Substitutions in a nanobody designed against a Turicibacter G39P domain protein

The target is the replicative helicase inhibitor G39P N-terminal domain-containing protein from Turicibacter.

Target sequence: MTQLEFTKGMTILSVTYPKFEVDQTTMEVWYSFFEDIRADVFIAAVKSYVRNSKFAPTVNELLSHCEESKVIILNDTLKLMYQQGYFHQGVDDNQAHRNYEKANQWIQYGTEPDWLKDDMRSYRRAQLNQQGQLKLT

Starting nanobody, numbered sequentially along the chain: EVQLQESGGGLVQAGGSLRLSCAASGRGFILFIIGWFRQAPGKEREFVAEINGFGSSTYYADSVKGRFTISRDNAKNTVYLQMNSLKPEDTAVYYCAAKDLVRGDYVYWGQGTQVTVSS

The predicted pose of the binder on its target:
Amino acid sequence: MTQLEFTKGMTILSVTYPKFEVDQTTMEVWYSFFEDIRADVFIAAVKSYVRNSKFAPTVNELLSHCEESKVIILNDTLKLMYQQGYFHQGVDDNQAHRNYEKANQWIQYGTEPDWLKDDMRSYRRAQLNQQGQLKLT
Amino acid sequence: EVQLQESGGGLVQAGGSLRLSCAASGRGFILFIIGWFRQAPGKEREFVAEINGFGSSTYYADSVKGRFTISRDNAKNTVYLQMNSLKPEDTAVYYCAAKDLVRGDYVYWGQGTQVTVSS
């Protein structure tokens, strides 16, 4: 996640919690704990925390909300991979486990692999067609 | 809320240099993108430069690239605009402004400082 995306999440906390004050040292130290987290995970975690808590978070509390958000995204990604045939008949148990580990690694630390982006685009297009939102000419 | 005050404007010869300051008061200065804008008489206000809260990312209008440098000192709650190789067309009132990242817009504005570049 970029520093700008991180600063957006910290702004939400500062506006929501009057006693949540940040300076340059706080921003730098906190960013070091969150910088490898995807922006969508972080923002979702911030919003979830705000909905459920009266007090500003500690680093640990916000990291725990980030882990919860990663589990949701991982489950959605595994559902899409299942629908794309990564776990169907013809994929042995060892390959299914490796596919799971690949999905878990890039959700936690990285950018979505190009081969999965193509499959995810095809899946999203098929979902739009089922809902009648994309018409083929 | 943030209150902004510009200073350092004045009269300078073409080819000269000037440093503008934008002093901020209020809470959460580090969270704001700070920008400089300028308005010449009879013209619309135009973007000059901006800097993020960390000071790690800057953006410049094409007309000032290579001549102007934006920087910030978060310990002093101050943003600077170093203006080098000044031209008569740089003559304007210069405003600093703070962008609210939640709204995505420049919301807080200073009163401006006059810069006049003589030939």

All structures and binding outcomes described here are computed, and none has been measured.

Round 1 introduces Phe54His in the nanobody's CDR2, and the predicted effect is strongly negative. Phe54 lies against the target's helical residues Gln3, Phe6, Met27, Glu28 and Tyr31, whereas the variant cannot be placed reliably. The smaller, more polar histidine ring probably suits this aromatic and methionine surface poorly. The starting design remains the parent sequence, which changes only when a substitution improves on it.

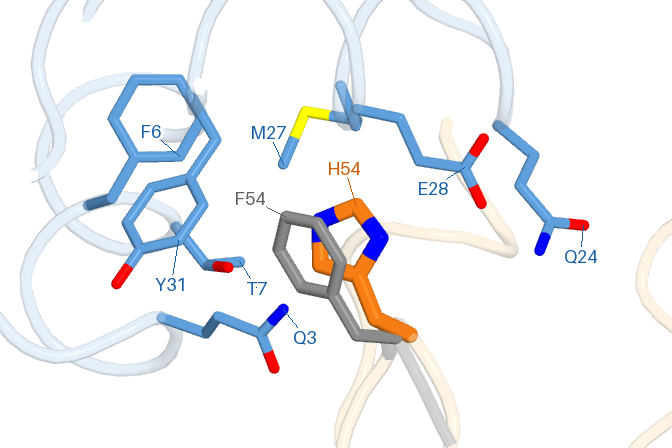
Phe54His, overlaid on the parent's pose, with the old side chain in gray, the new one in orange and target residues, including Phe6, Met27 and Tyr31, in blue. Only one of the repeated predictions is pictured each time, with dashes for its possible hydrogen bonds; the text goes by what most predictions agree on, which may be fewer bonds.

In round 2, Leu101His in CDR3 is predicted to bind worse. Leu101 rests on target Leu4, Thr7 and Lys8, and with histidine the binding arrangement becomes uncertain. A polar ring may be a poor partner for the aliphatic parts of these residues.

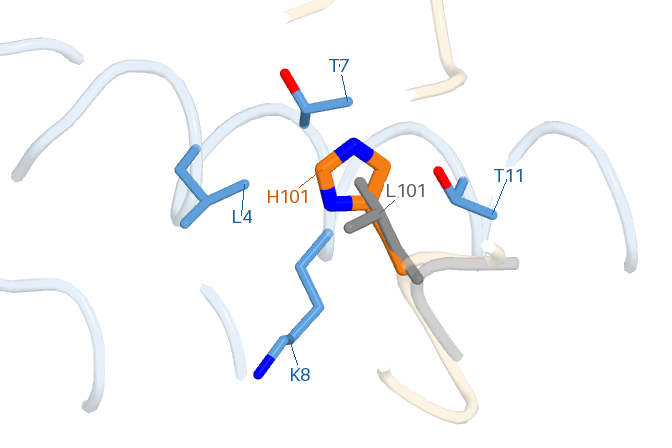
Leu101His with target Leu4, Thr7, Lys8 and Thr11.

Round 3 tests Leu31Thr in CDR1, with a large predicted loss. Leu31 sits among target Thr7, Met10, Thr11, Val22 and Met27, and no dependable complex emerges for the variant. Threonine is shorter and carries a hydroxyl, so it likely leaves this mostly nonpolar site underfilled.

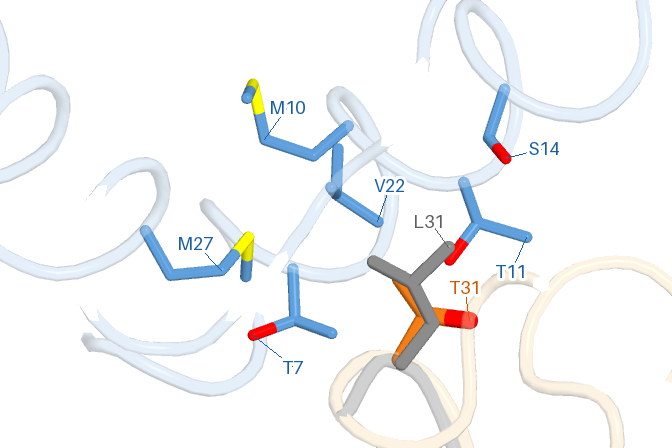
Leu31Thr with target Thr7, Met10, Thr11, Val22 and Met27.

Ile30Val, the CDR1 substitution of round 4, is expected to help. Ile30 touches the target's loop residues Val22 and Asp23 and the adjoining helix at Gln24 and Met27. Valine keeps these contacts except the one with Gln24. The contacts do not explain the gain, although a smaller nonpolar side chain may settle more easily here. This variant becomes the parent sequence.

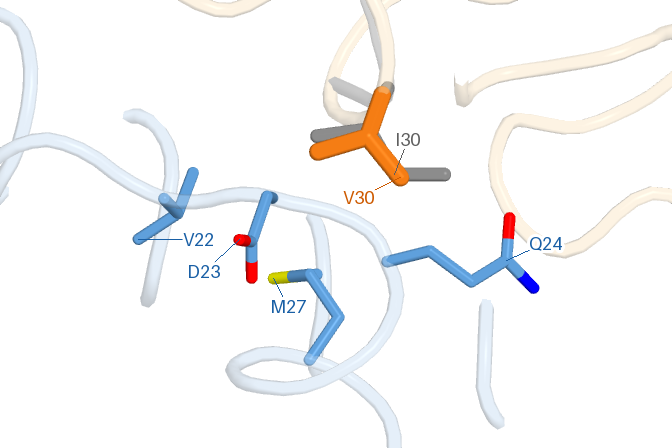
Ile30Val with target Val22, Asp23, Gln24 and Met27.

Round 5 makes Gly53Asn in CDR2, and predicted binding is essentially unchanged. Gly53 has no persistent contact with the target, while asparagine lies against target Thr7 and forms a hydrogen bond with it. The new bond may only repay the cost of displacing water or of losing glycine's flexibility. The substitution is not kept.

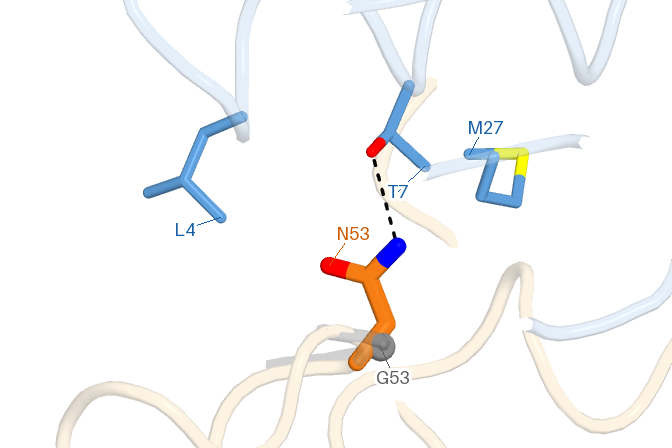
Gly53Asn with target Leu4, Thr7 and Met27.

For Arg27Phe in CDR1, tested in round 6, the predicted effect is strongly negative. Arg27 forms hydrogen bonds to the backbone of target Pro18 and Phe20 and leans on Pro18, whereas the variant has no well-defined placement. Phenylalanine could cover a proline, but its side chain cannot donate hydrogen bonds, which suggests that arginine's polar hold on this loop matters.

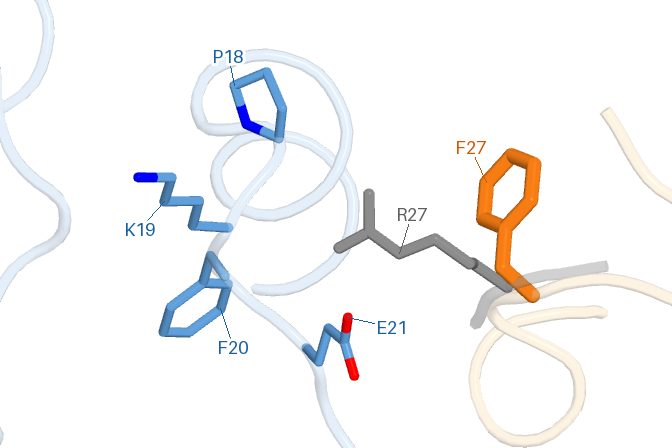
Arg27Phe, overlaid on the parent's pose, with target Pro18, Lys19, Phe20 and Glu21.

Round 7 brings Val102Tyr in CDR3, which is expected to hurt. Val102 contacts target Thr11, and tyrosine gives up that contact for one with Ile12. The long, rigid ring apparently reaches further along the helix at the expense of a close fit to Thr11.

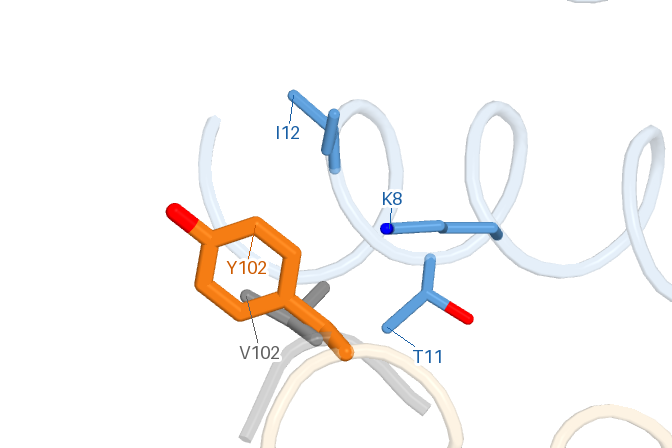
Val102Tyr with target Lys8, Thr11 and Ile12.

In round 8, Phe54Asn is predicted to bind far worse. The phenyl ring spans target Gln3, Phe6, Met27, Glu28 and Tyr31, and with asparagine the model finds no convincing complex. As with histidine, a smaller and more polar side chain seems unable to replace this broad nonpolar contact.

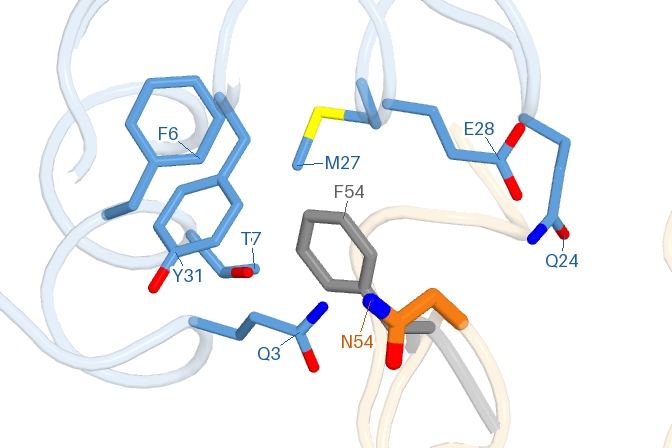
Phe54Asn, overlaid on the parent's pose, with target Gln3, Phe6, Met27, Glu28 and Tyr31.

Leu31Phe, in round 9, gives a large predicted loss. In the parent sequence Leu31 nestles against target Thr7, Met10, Val22 and Met27, but the variant's position is unresolved. Phenylalanine is also hydrophobic, so its bulk and flat shape are the likely problem. Together with the threonine result, this points to a site that closely matches leucine.

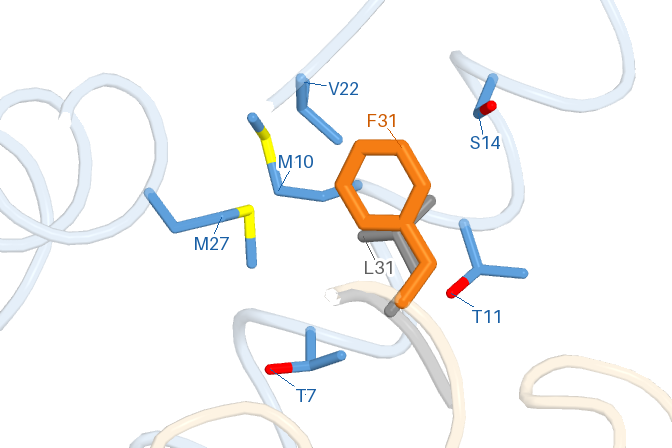
Leu31Phe, overlaid on the parent's pose, with target Thr7, Met10, Val22 and Met27.

Round 10 introduces Val30Arg, which is expected to hurt greatly. Val30 fits against target Val22, Asp23 and Met27, and the arginine variant lacks a reliable binding arrangement. Although Asp23 offers an opposite charge, a long, charged side chain probably cannot be accommodated beside Val22 and Met27.

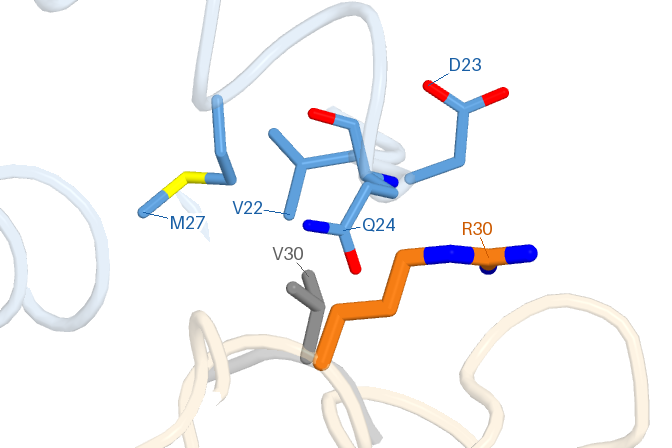
Val30Arg, overlaid on the parent's pose, with target Val22, Asp23, Gln24 and Met27.

With Ile33Lys in CDR1, in round 11, the predicted effect is strongly negative. Ile33 only grazes target Leu4, yet the variant cannot be positioned with confidence. So light a contact does not account for the loss. Lysine may place a charge where water cannot easily reach it, or disturb the nanobody's own loops.

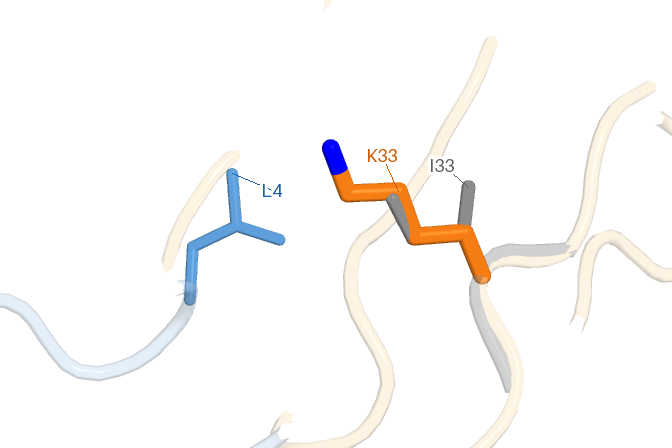
Ile33Lys, overlaid on the parent's pose, with target Leu4.

Round 12 tests Ile33Val, and the predicted effect is neutral. Valine brushes target Leu4 as lightly as isoleucine does, and elsewhere the nanobody's Leu31 picks up a contact with target Thr11. Position 33 appears to accept either branched nonpolar residue, and the parent sequence keeps isoleucine.

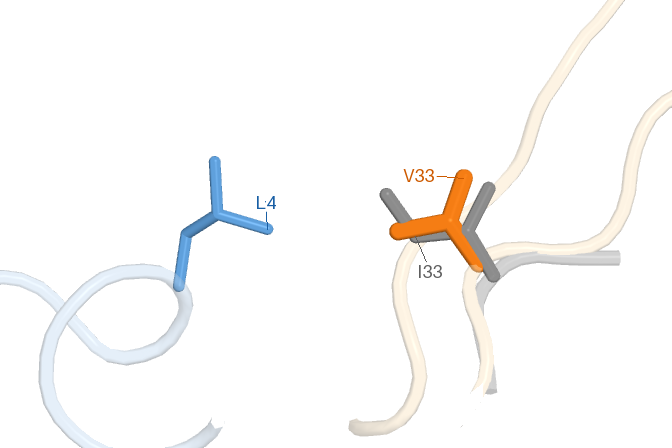
Ile33Val with target Leu4.

In round 13, Val102Leu brings a predicted gain. Leucine preserves valine's contact with target Thr11 and adds one with Ile12. Its extra length and flexibility seem to let it cover both, whereas tyrosine exchanges one for the other. Leu102 joins Val30 in the parent sequence.

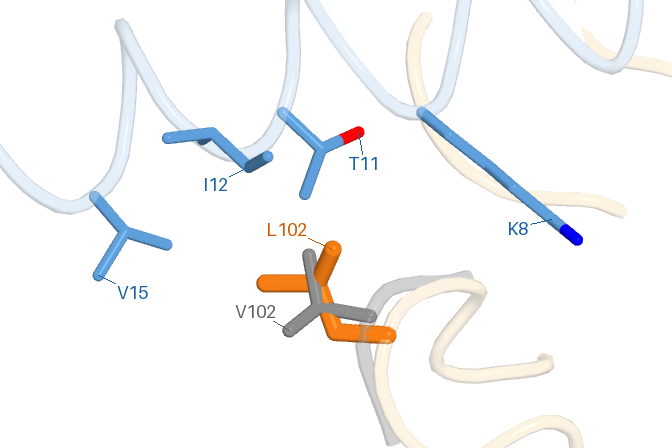
Val102Leu with target Lys8, Thr11, Ile12 and Val15.

Val30Lys, in round 14, is predicted to bind much worse. Valine's contacts with target Val22, Asp23 and Met27 give way to an uncertain complex. The result mirrors that for arginine and supports the inference that this position needs a compact nonpolar residue despite the nearby aspartate.

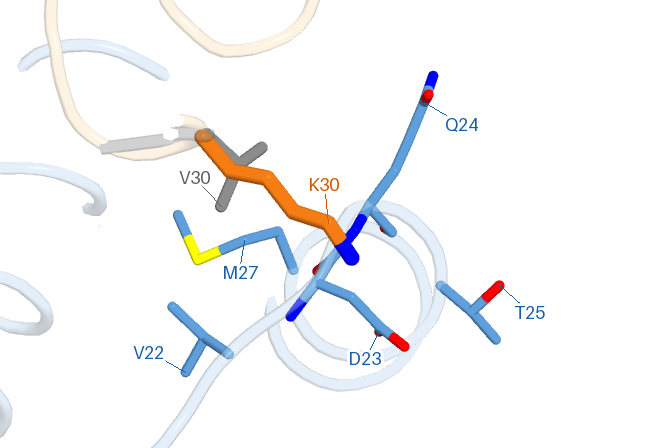
Val30Lys, overlaid on the parent's pose, with target Val22, Asp23, Gln24 and Met27.

Round 15 makes Phe54Leu, and the predicted effect is negative. Leucine keeps target Met27 and Glu28 and picks up Gln24, but loses Gln3, Phe6 and Tyr31. The penalty is smaller than with histidine or asparagine, which suggests that nonpolar character supplies part of what is needed and that the full phenyl ring is required to reach the target's aromatic residues.

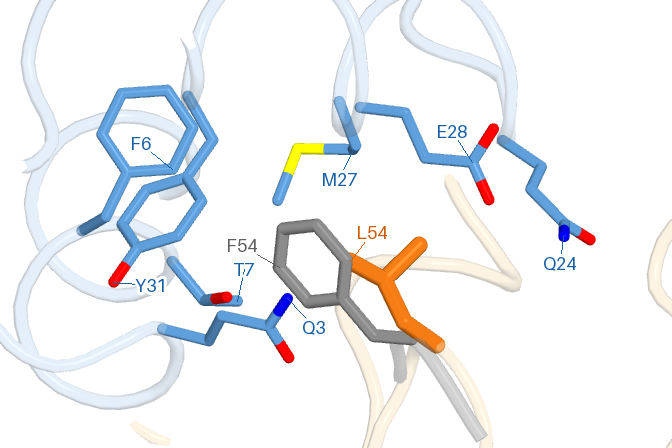
Phe54Leu with target Gln3, Phe6, Gln24, Met27, Glu28 and Tyr31.

In round 16, Leu101Tyr is expected to hurt. Tyrosine meets the same target residues as leucine, namely Leu4, Thr7 and Lys8, but other contacts change. The nanobody's Arg27 gains a salt bridge to target Glu21, and its Asp100 gains a contact with Thr11. Meanwhile its Ser56 loses a hydrogen bond to target Gln3, and its framework residue Asn74 parts from Gln24. The larger ring may shift the nanobody in a way that the new contacts do not offset.

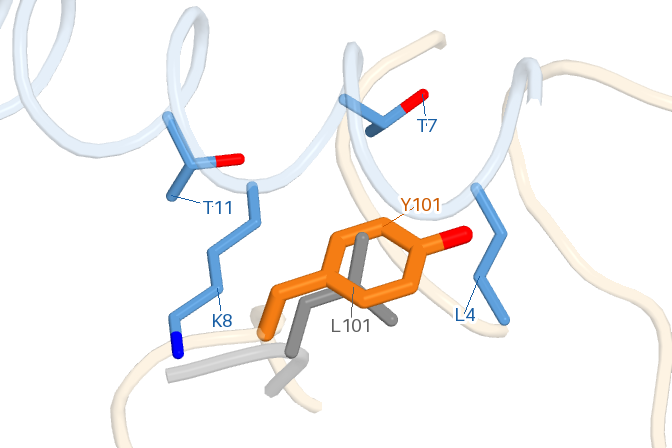
Leu101Tyr with target Leu4, Thr7, Lys8 and Thr11.

Round 17 tests Leu101Val, and the predicted effect is positive. Valine retains the contacts with target Leu4, Thr7 and Lys8, so the contacts alone do not explain the gain. Given the losses with histidine and tyrosine, a compact aliphatic side chain may sit most comfortably against this helix. The substitution is carried forward.

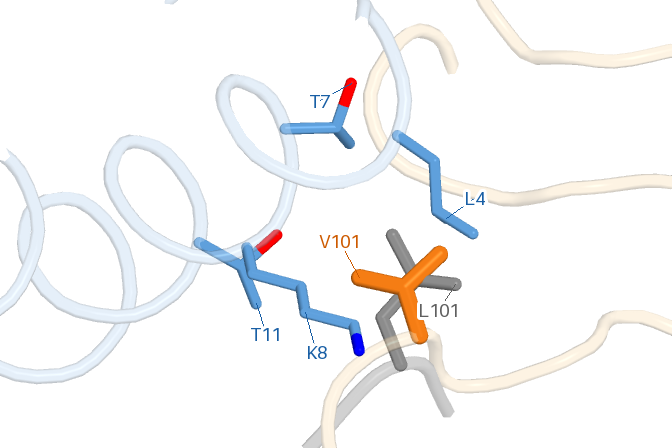
Leu101Val with target Leu4, Thr7, Lys8 and Thr11.

The best design overall combines Ile30Val, Leu101Val and Val102Leu. It is predicted to bind far better than the starting nanobody, although confidence in its modelled interface is only moderate.

Final sequence: EVQLQESGGGLVQAGGSLRLSCAASGRGFVLFIIGWFRQAPGKEREFVAEINGFGSSTYYADSVKGRFTISRDNAKNTVYLQMNSLKPEDTAVYYCAAKDVLRGDYVYWGQGTQVTVSS

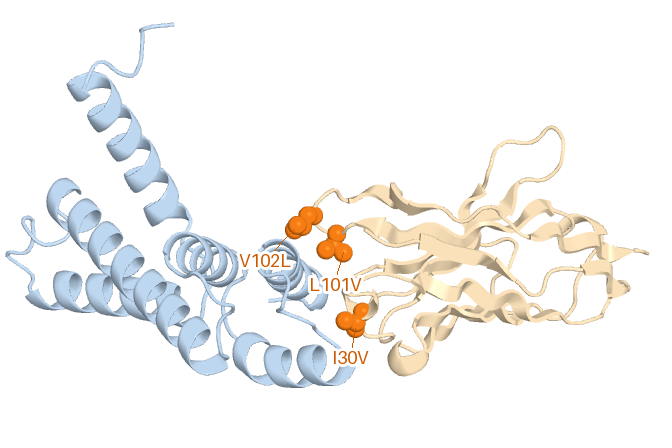
The final complex, with the target in pale blue, the nanobody in pale orange and the side chains that differ from the start as orange spheres.

Against this target, the predictions favor a closely fitted nonpolar interface with polar anchors around it. Nanobody position 54 does best with phenylalanine, against target Phe6, Met27 and Tyr31, and position 31 with leucine, against Thr7, Met10, Val22 and Met27. Valine is favored at position 30, beside target Val22, Asp23, Gln24 and Met27, and at position 101, on Leu4, Thr7 and Lys8. Position 102 benefits from leucine, which in the final model spans target Lys8, Thr11 and Ile12, while position 33 accepts isoleucine or valine.

Among the polar residues, the predictions favor keeping the nanobody's Arg27, which forms hydrogen bonds to the backbone of target Ser14, Pro18 and Phe20 in the final model. Its Asn52 and Ser56 form hydrogen bonds to target Gln3, and its Asn74 to Gln24, but these positions are untested. The models disfavor long, positively charged side chains at positions 30 and 33, smaller or more polar ones at 31 and 54, and the aromatic rings tried at 27, 31, 101 and 102. An added hydrogen bond or salt bridge does not by itself ensure a predicted gain, and every improvement here comes from adjusting the size of an aliphatic side chain already at the interface.